The target is a bacterial addiction module antidote protein of the HigA family: MDKELADIHPGEILFEDFLKPMNLSAYKLAKDTKIDPKRISDIVHGRRAISVDTALRFSQYFGNSAEFWLNIQNHFDLEQKKKELKKELKEIRRFIPIEKAS

The starting binder is a nanobody, numbered sequentially along its chain: QVQLQESGGGLVQAGGSLRLSCAASERKRSLSSMGWFRQAPGREREFLAQIYWIFGITYYAESVKDRTTISRDNAKNTVYLEMNNLNADDTGIYFCAAGPAGGPFRAGQVAYWGQGTQVTVSS

Structure prediction before any mutation:
Amino acid sequence: MDKELADIHPGEILFEDFLKPMNLSAYKLAKDTKIDPKRISDIVHGRRAISVDTALRFSQYFGNSAEFWLNIQNHFDLEQKKKELKKELKEIRRFIPIEKAS
Amino acid sequence: QVQLQESGGGLVQAGGSLRLSCAASERKRSLSSMGWFRQAPGREREFLAQIYWIFGITYYAESVKDRTTISRDNAKNTVYLEMNNLNADDTGIYFCAAGPAGGPFRAGQVAYWGQGTQVTVSS
Repeated sequence: MDKELADIHPGEILFEDFLKPMNLSAYKLAKDTKIDPKRISDIVHGRRAISVDTALRFSQYFGNSAEFWLNIQNHFDLEQKKKELKKELKEIRRFIPIEKAS
Repeated sequence: QVQLQESGGGLVQAGGSLRLSCAASERKRSLSSMGWFRQAPGREREFLAQIYWIFGITYYAESVKDRTTISRDNAKNTVYLEMNNLNADDTGIYFCAAGPAGGPFRAGQVAYWGQGTQVTVSS
């Protein structure tokens, strides 16, 4: 479940579950949301993250929440960063607080 | 090629509840949403409920949202519809629907339909 979402850039979700089934072009999306067409193209092709500004515009346009877009982006970024930092994270020791009797 | 198999229809007393199941024959990205429509004789199919695969996001028709729940068992590739406090107006054929959609289903977005299951509410 999380594994599937972790493998999918938010741009693929935008294309496969919104643009394509609605027969909506990236250009028309850009025009209607007043976002630079280059930025929309970069998002769709996995080269650009969905920013908060973009998430709010998509939310207004599609009628879903901005949190939908941001949570997908955060999940993708987290999983990519975990792979990138795997070695460094193993070198950070867990903080162990002194246990107190209740 | 994807087949949707509904079950759980039949005769229900007014004031009662129904629970329908829809199993998809395979898992596909084009099944990002699954949901339910119904059709009374002589009327067009009416959207009831939908569940989207990411975060389990749900959409409901306003007319039924207060007494309807949709859920999904990803392991069984199955969605369920529960509807309470049934009345005669709930009689009809209930269809499972699936297709790629991140928002509420629109006309033409349904890629696959089930065969339908009859629900009849007796007074």

The site is mostly helical, with hydrophobic target residues such as L5, I13, F68 and I72 near acidic ones such as E4 and D17. At the outset, the binder's CDR2 lays W53, I54, F55 and I57 on the hydrophobic surface, while its S32, Y52 and G102 hydrogen-bond to D17. Binder R27 pairs with target E4, and binder P100 rests on target P21.

All structures and binding effects here are model predictions, and experiments might show something different. Each variant is built on the reference, the best design so far, and compared with it. Substitutions are always in the binder and carry forward only when a variant becomes the reference.

## Positions 32 and 54

What do S32R and I54L do together? They are expected to hurt. R32 trades serine's hydrogen bond for salt bridges to target E12 and D17 and packs on I13, while L54 keeps isoleucine's partners. These contacts look favorable and leave the decline unexplained.

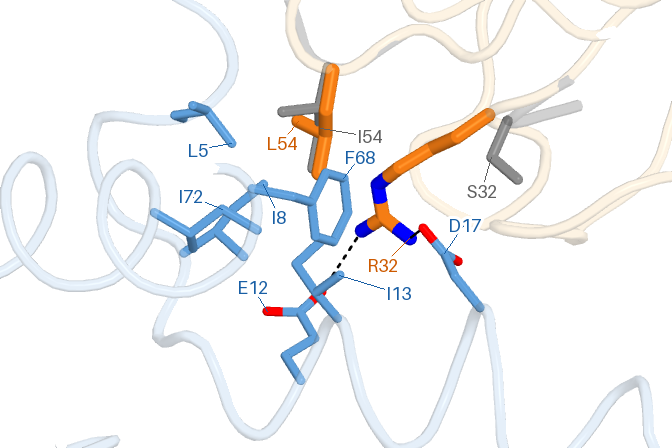
S32R and I54L near target E12, I13, D17 and F68, with old side chains gray, new ones orange and target residues blue. Here and below, any dashes link polar atoms that lie close in one sampled model; the discussion ignores those that don't recur across predictions.

## Positions 52 and 55

How do Y52E and F55Y fare? The pair is far inferior by the score, and no reliable pose emerges. Y52 had bonded to target D17, which glutamate might repel, and F55Y brings a hydroxyl to a hydrophobic contact. Either could be responsible.

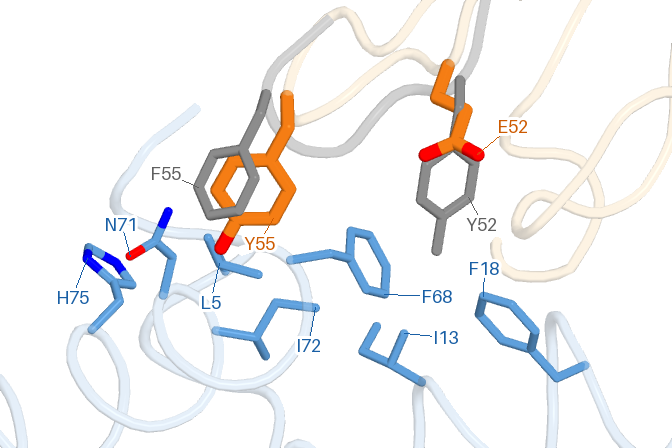
F55Y and Y52E laid onto the reference pose, near target L5, F18, F68 and I72.

## Position 53

Does W53F make a difference? It is expected to help, and becomes the reference. Tryptophan lay against target E4, L5 and I8, whereas phenylalanine makes no lasting contact. Binder F55 gains target F68, and P100 leaves P21. Perhaps the smaller ring lets CDR2 settle better.

In this reference, binder R27 also has no stable partner, and R29 forms a salt bridge with target E12.

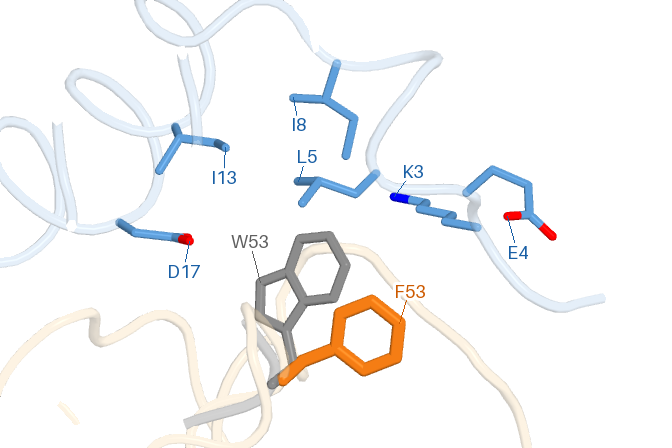
W53F beside target E4, L5 and I8.

## Position 55

What follows from F55R? It is expected to hurt badly, leaving the binding mode uncertain. Phenylalanine covered target L5, F68, N71 and I72, a largely nonpolar patch where burying a charge is probably costly.

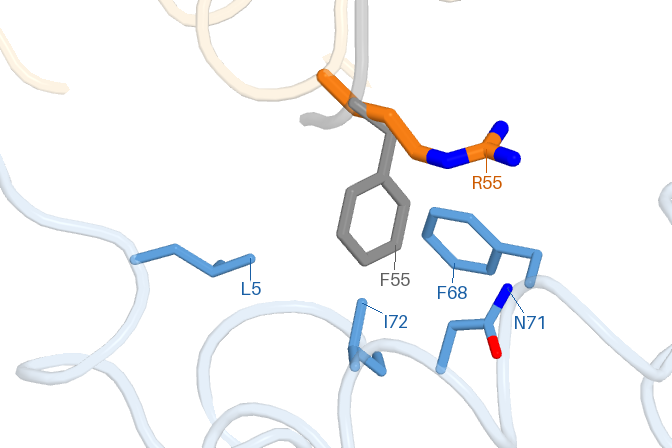
F55R laid onto the reference pose, near target L5, F68, N71 and I72.

## Positions 27 and 29

And R27H with R29G? This variant is much inferior by the score and cannot be placed with confidence. R27 had no stable partner, so losing the bridge from R29 to target E12 is the likelier cause, though the pair cannot establish that.

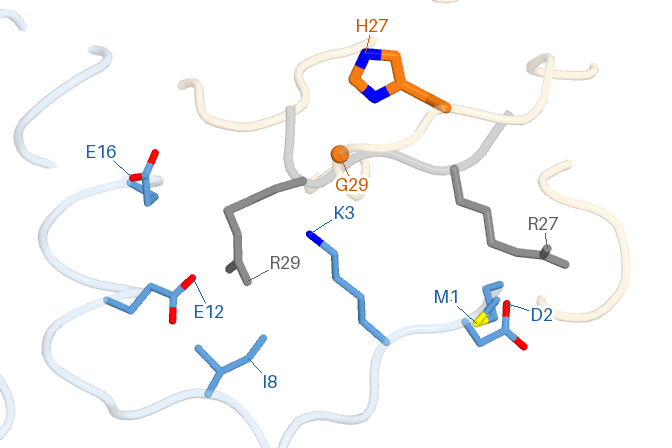
R29G and R27H laid onto the reference pose, near target D2, K3, E12 and E16.

## Positions 29 and 53

What about R29P with F53Y? Together they are expected to hurt greatly, and the pose is unresolved. Proline cannot replace arginine's bridge to target E12 and also constrains the backbone. The effect of adding a hydroxyl to the unengaged F53 cannot be separated out.

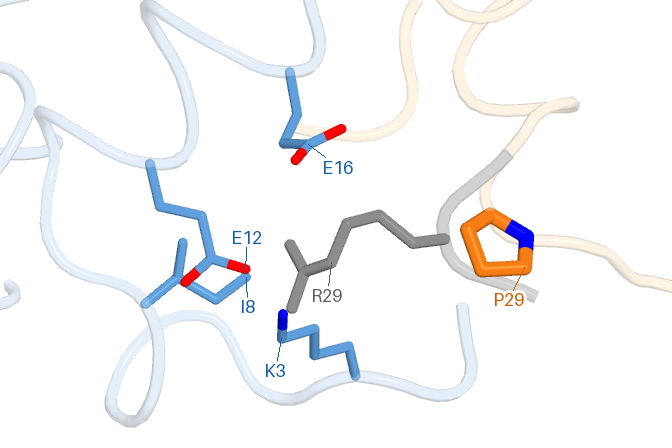
R29P near target I8, E12 and E16.

## Positions 32 and 53

Where do S32R and F53L lead? They give a variant far inferior by the score, with no dependable pose. Arginine may be too long for the place where serine bonds to target D17, although losing the ring at binder position 53 could also matter.

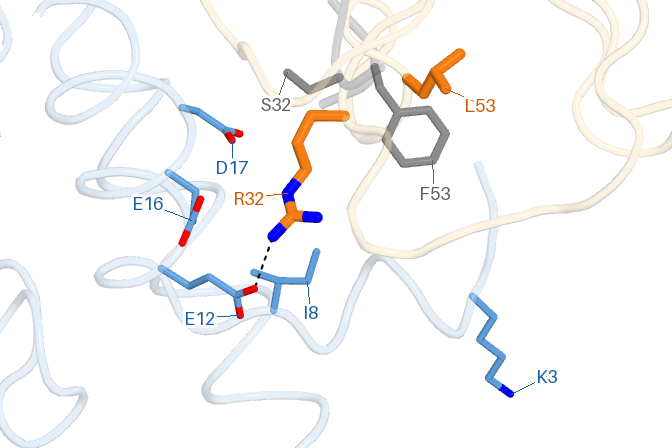
S32R and F53L near target I8, E12 and D17.

## Position 29

What does R29H do alone? It is expected to hurt considerably. Arginine packed against target E12 and paired with its charge, while histidine holds no steady contact. Being shorter and mostly neutral, it probably lacks both the reach and the charge.

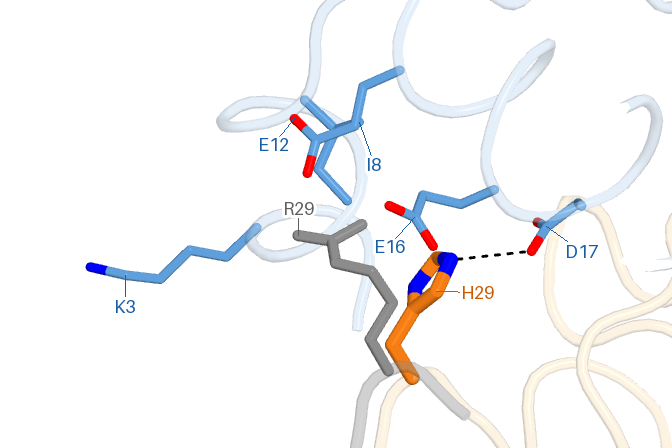
R29H near target E12, E16 and D17.

## Position 101

How does A101F compare? By the score it is far inferior. Alanine only grazed target D17, but phenylalanine packs on F18, P21 and M22. Binder R29, Y59 and P100 also gain contacts, while F55 loses target F68. That loss may matter, but the contacts do not clearly explain so large a drop.

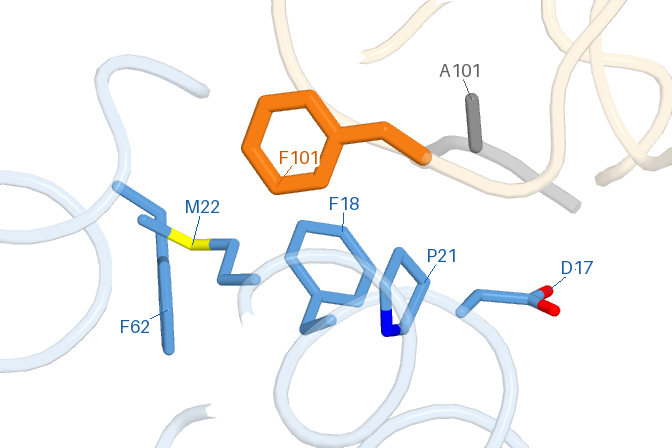
A101F near target F18, P21 and M22.

## Position 102

What is the effect of G102A? It is expected to hurt substantially. Alanine keeps the backbone hydrogen bond to target D17 and adds packing on D17 and F18, and binder R29 gains a bridge to D17. The contacts show no cause, so perhaps the loop needs glycine's conformational freedom.

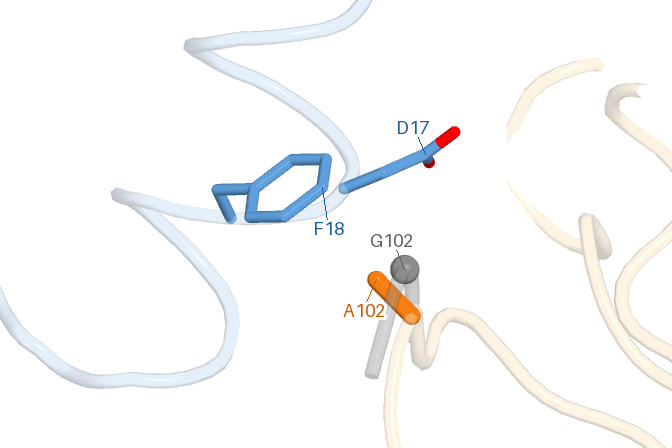
G102A beside target D17 and F18.

## Positions 27 and 103

What happens with R27L and G103D? The variant is markedly inferior by the score and finds no trustworthy pose. R27 was unengaged, and G103 just brushed target F18. Both substitutions make the binder more negative, which may suit this acidic site poorly.

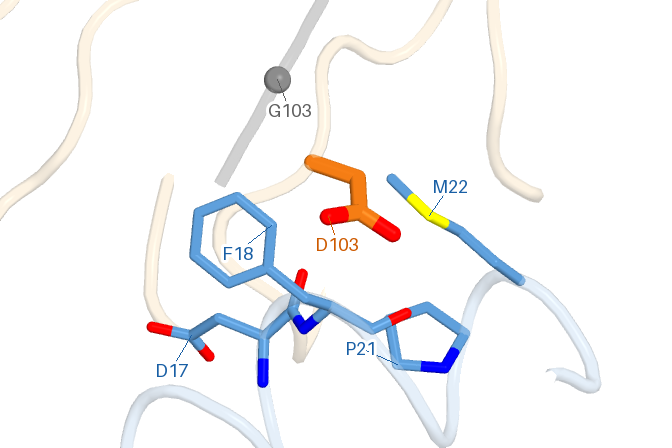
G103D laid onto the reference pose, near target D17, F18 and M22.

## Positions 53 and 54

How do F53E and I54L turn out? They are expected to hurt a great deal. Position 53 stays unengaged, L54 keeps target L5 and I13 but loses F68, and binder R29 loses its bridge to E12. Either the new negative charge or the altered branching could unsettle the fit.

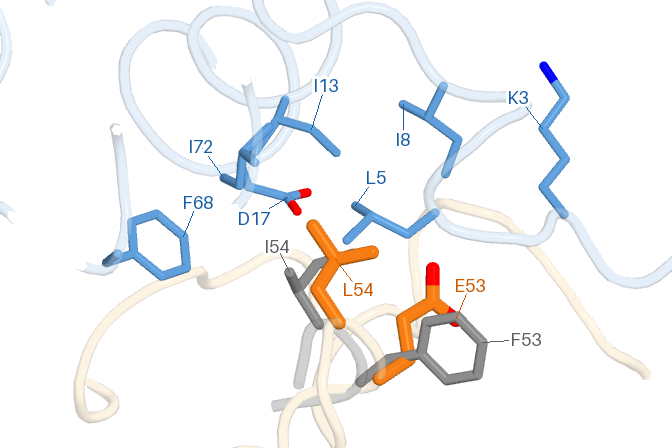
I54L and F53E near target L5, I13, D17 and F68.

## Positions 55 and 103

What comes of F55L with G103R? The pair is superior by the score and becomes the reference. Leucine retains target L5, F68 and I72, giving up N71. Where glycine hardly met target F18, arginine packs on F18, M22, G63 and N64 and hydrogen-bonds to the backbone of F62 and G63. Binder Y52 also gains F18.

Arginine's long stem and polar tip plausibly suit this mixed surface, but neither substitution is tested alone. In this reference, binder R29 bridges both E12 and D17 of the target.

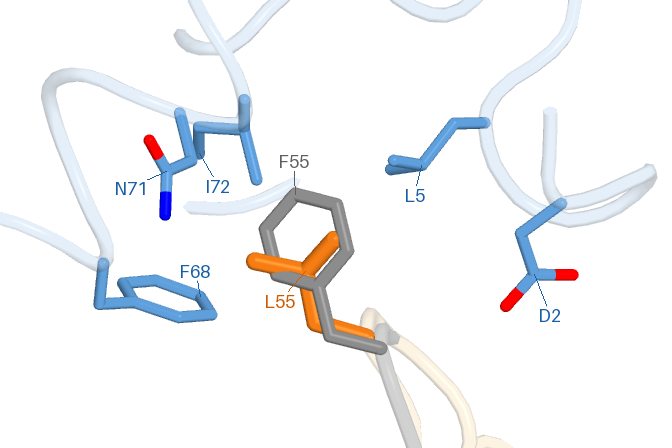
F55L near target L5, F68, N71 and I72.

## Positions 29 and 53 again

What do R29G and F53R bring? They are expected to hurt severely, and the pose becomes uncertain. Glycine cannot bridge to target E12 and D17. F53 only skimmed target D2, and an arginine there does not appear to compensate.

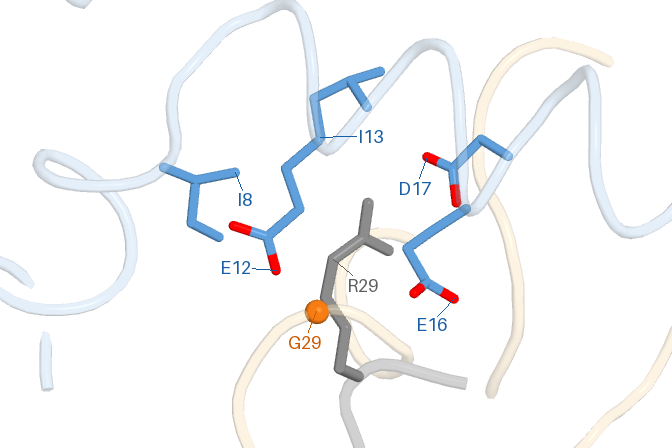
R29G near target E12, E16 and D17.

## Position 29 again

How does R29K fare? It is far inferior by the score. Lysine loses both salt bridges and packs on target E4 as the pose shifts. Binder L55 gains N71, but Y52 loses F18 and R103 loses G63. Charge alone seems insufficient, and arginine's broad guanidinium group may be what spans the two acids.

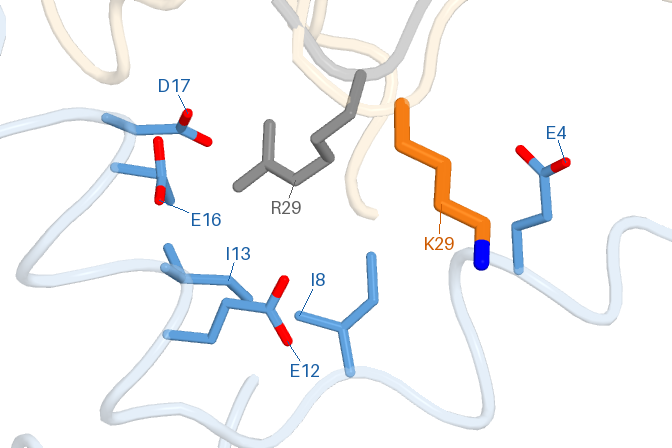
R29K near target E4, E12 and D17.

## Positions 101 and 109

And A101N with Q109R? These are expected to hurt heavily, with no convincing pose. A101 was at the fringe of target D17, and Q109 at the fringe of P21 and M22. Larger side chains might crowd this edge, but such faint contacts explain little.

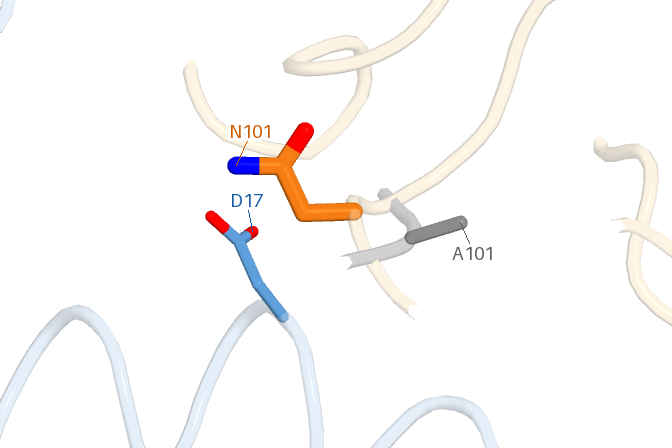
A101N laid onto the reference pose, beside target D17.

## Positions 100 and 102

What results from P100Y and G102A? By the score, the variant is much inferior. Tyrosine, like proline, only grazes target E16, D17 and P21. A102 again keeps the backbone bond and adds packing, but binder Y52 and R103 lose F18, and I54 loses F68. The earlier result for G102A suggests it contributes here too.

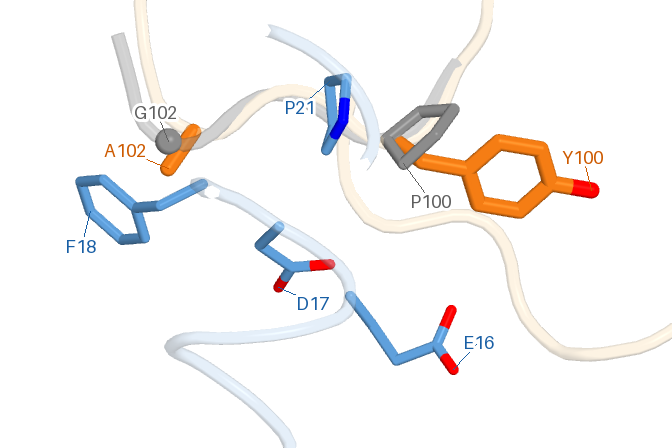
G102A and P100Y near target E16, D17, F18 and P21.

## Positions 52 and 54

Where do Y52W and I54T leave the design? They are expected to hurt it badly, and no firm pose is found. Tryptophan lacks the hydroxyl of Y52, which bonded to target D17, and threonine offers less nonpolar surface to L5, I13 and F68. Either loss could count.

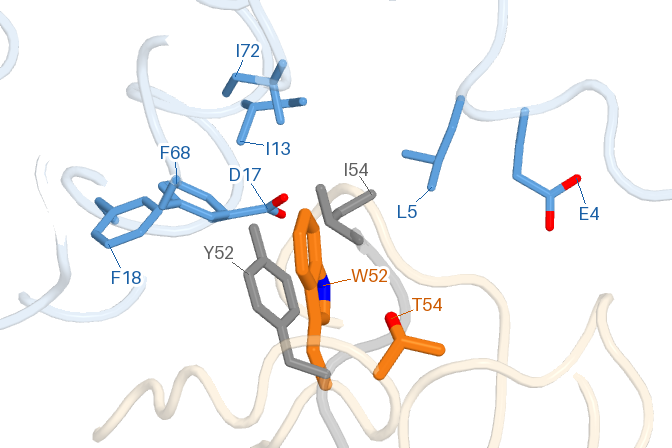
Y52W and I54T near target L5, I13, D17, F18 and F68.

## Positions 32 and 54 again

What about S32K with I54F? This pair is far inferior by the score, and its placement is unreliable. Both substitutions add bulk, one at serine's bond to target D17 and the other against L5, I13 and F68, so crowding is plausible.

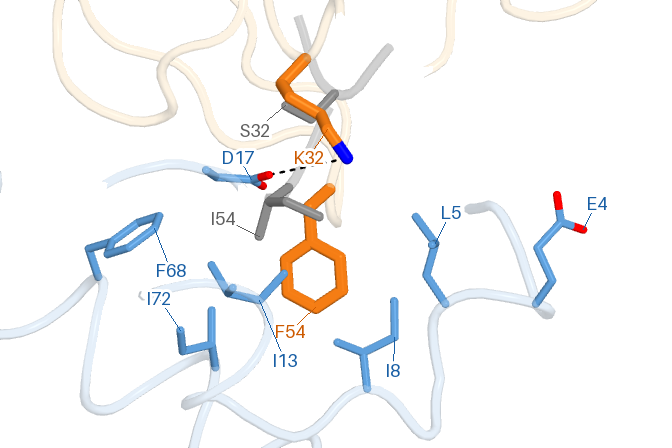
I54F and S32K near target L5, I13, D17 and F68.

## What the target wants

The best design carries W53F, F55L and G103R. It is far superior to the start by the score, with a confidently predicted interface: QVQLQESGGGLVQAGGSLRLSCAASERKRSLSSMGWFRQAPGREREFLAQIYFILGITYYAESVKDRTTISRDNAKNTVYLEMNNLNADDTGIYFCAAGPAGRPFRAGQVAYWGQGTQVTVSS

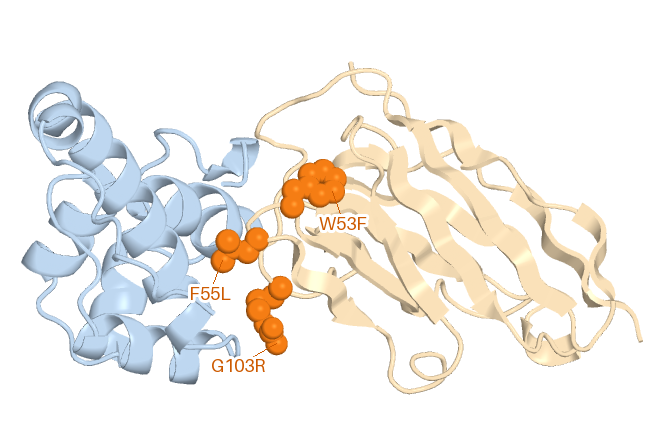
The final complex, with the target pale blue, the binder pale orange and side chains that differ from the start as orange spheres.

The predictions favor a binder that surrounds target D17 with hydrogen bonds from a small S32, the aromatic Y52 and the backbone of G102. Arginine at binder position 29 adds salt bridges to E12 and D17, and neither lysine nor histidine replaces it.

On the target's hydrophobic patch of L5, I13, F68 and I72, they favor nonpolar side chains: isoleucine at binder positions 54 and 57, and leucine or phenylalanine at 55. Phenylalanine is preferred to tryptophan at 53, despite touching less. Binder R103, introduced together with L55, extends the interface to target F18, M22 and the backbone around G63.

The predictions argue against arginine at 55, a bulky ring at 101 and even a methyl group at 102. Long basic residues at 32 and acids at 52, 53 or 103 also look unfavorable, though these appear only in paired substitutions. Extra contacts alone do not promise better predicted binding.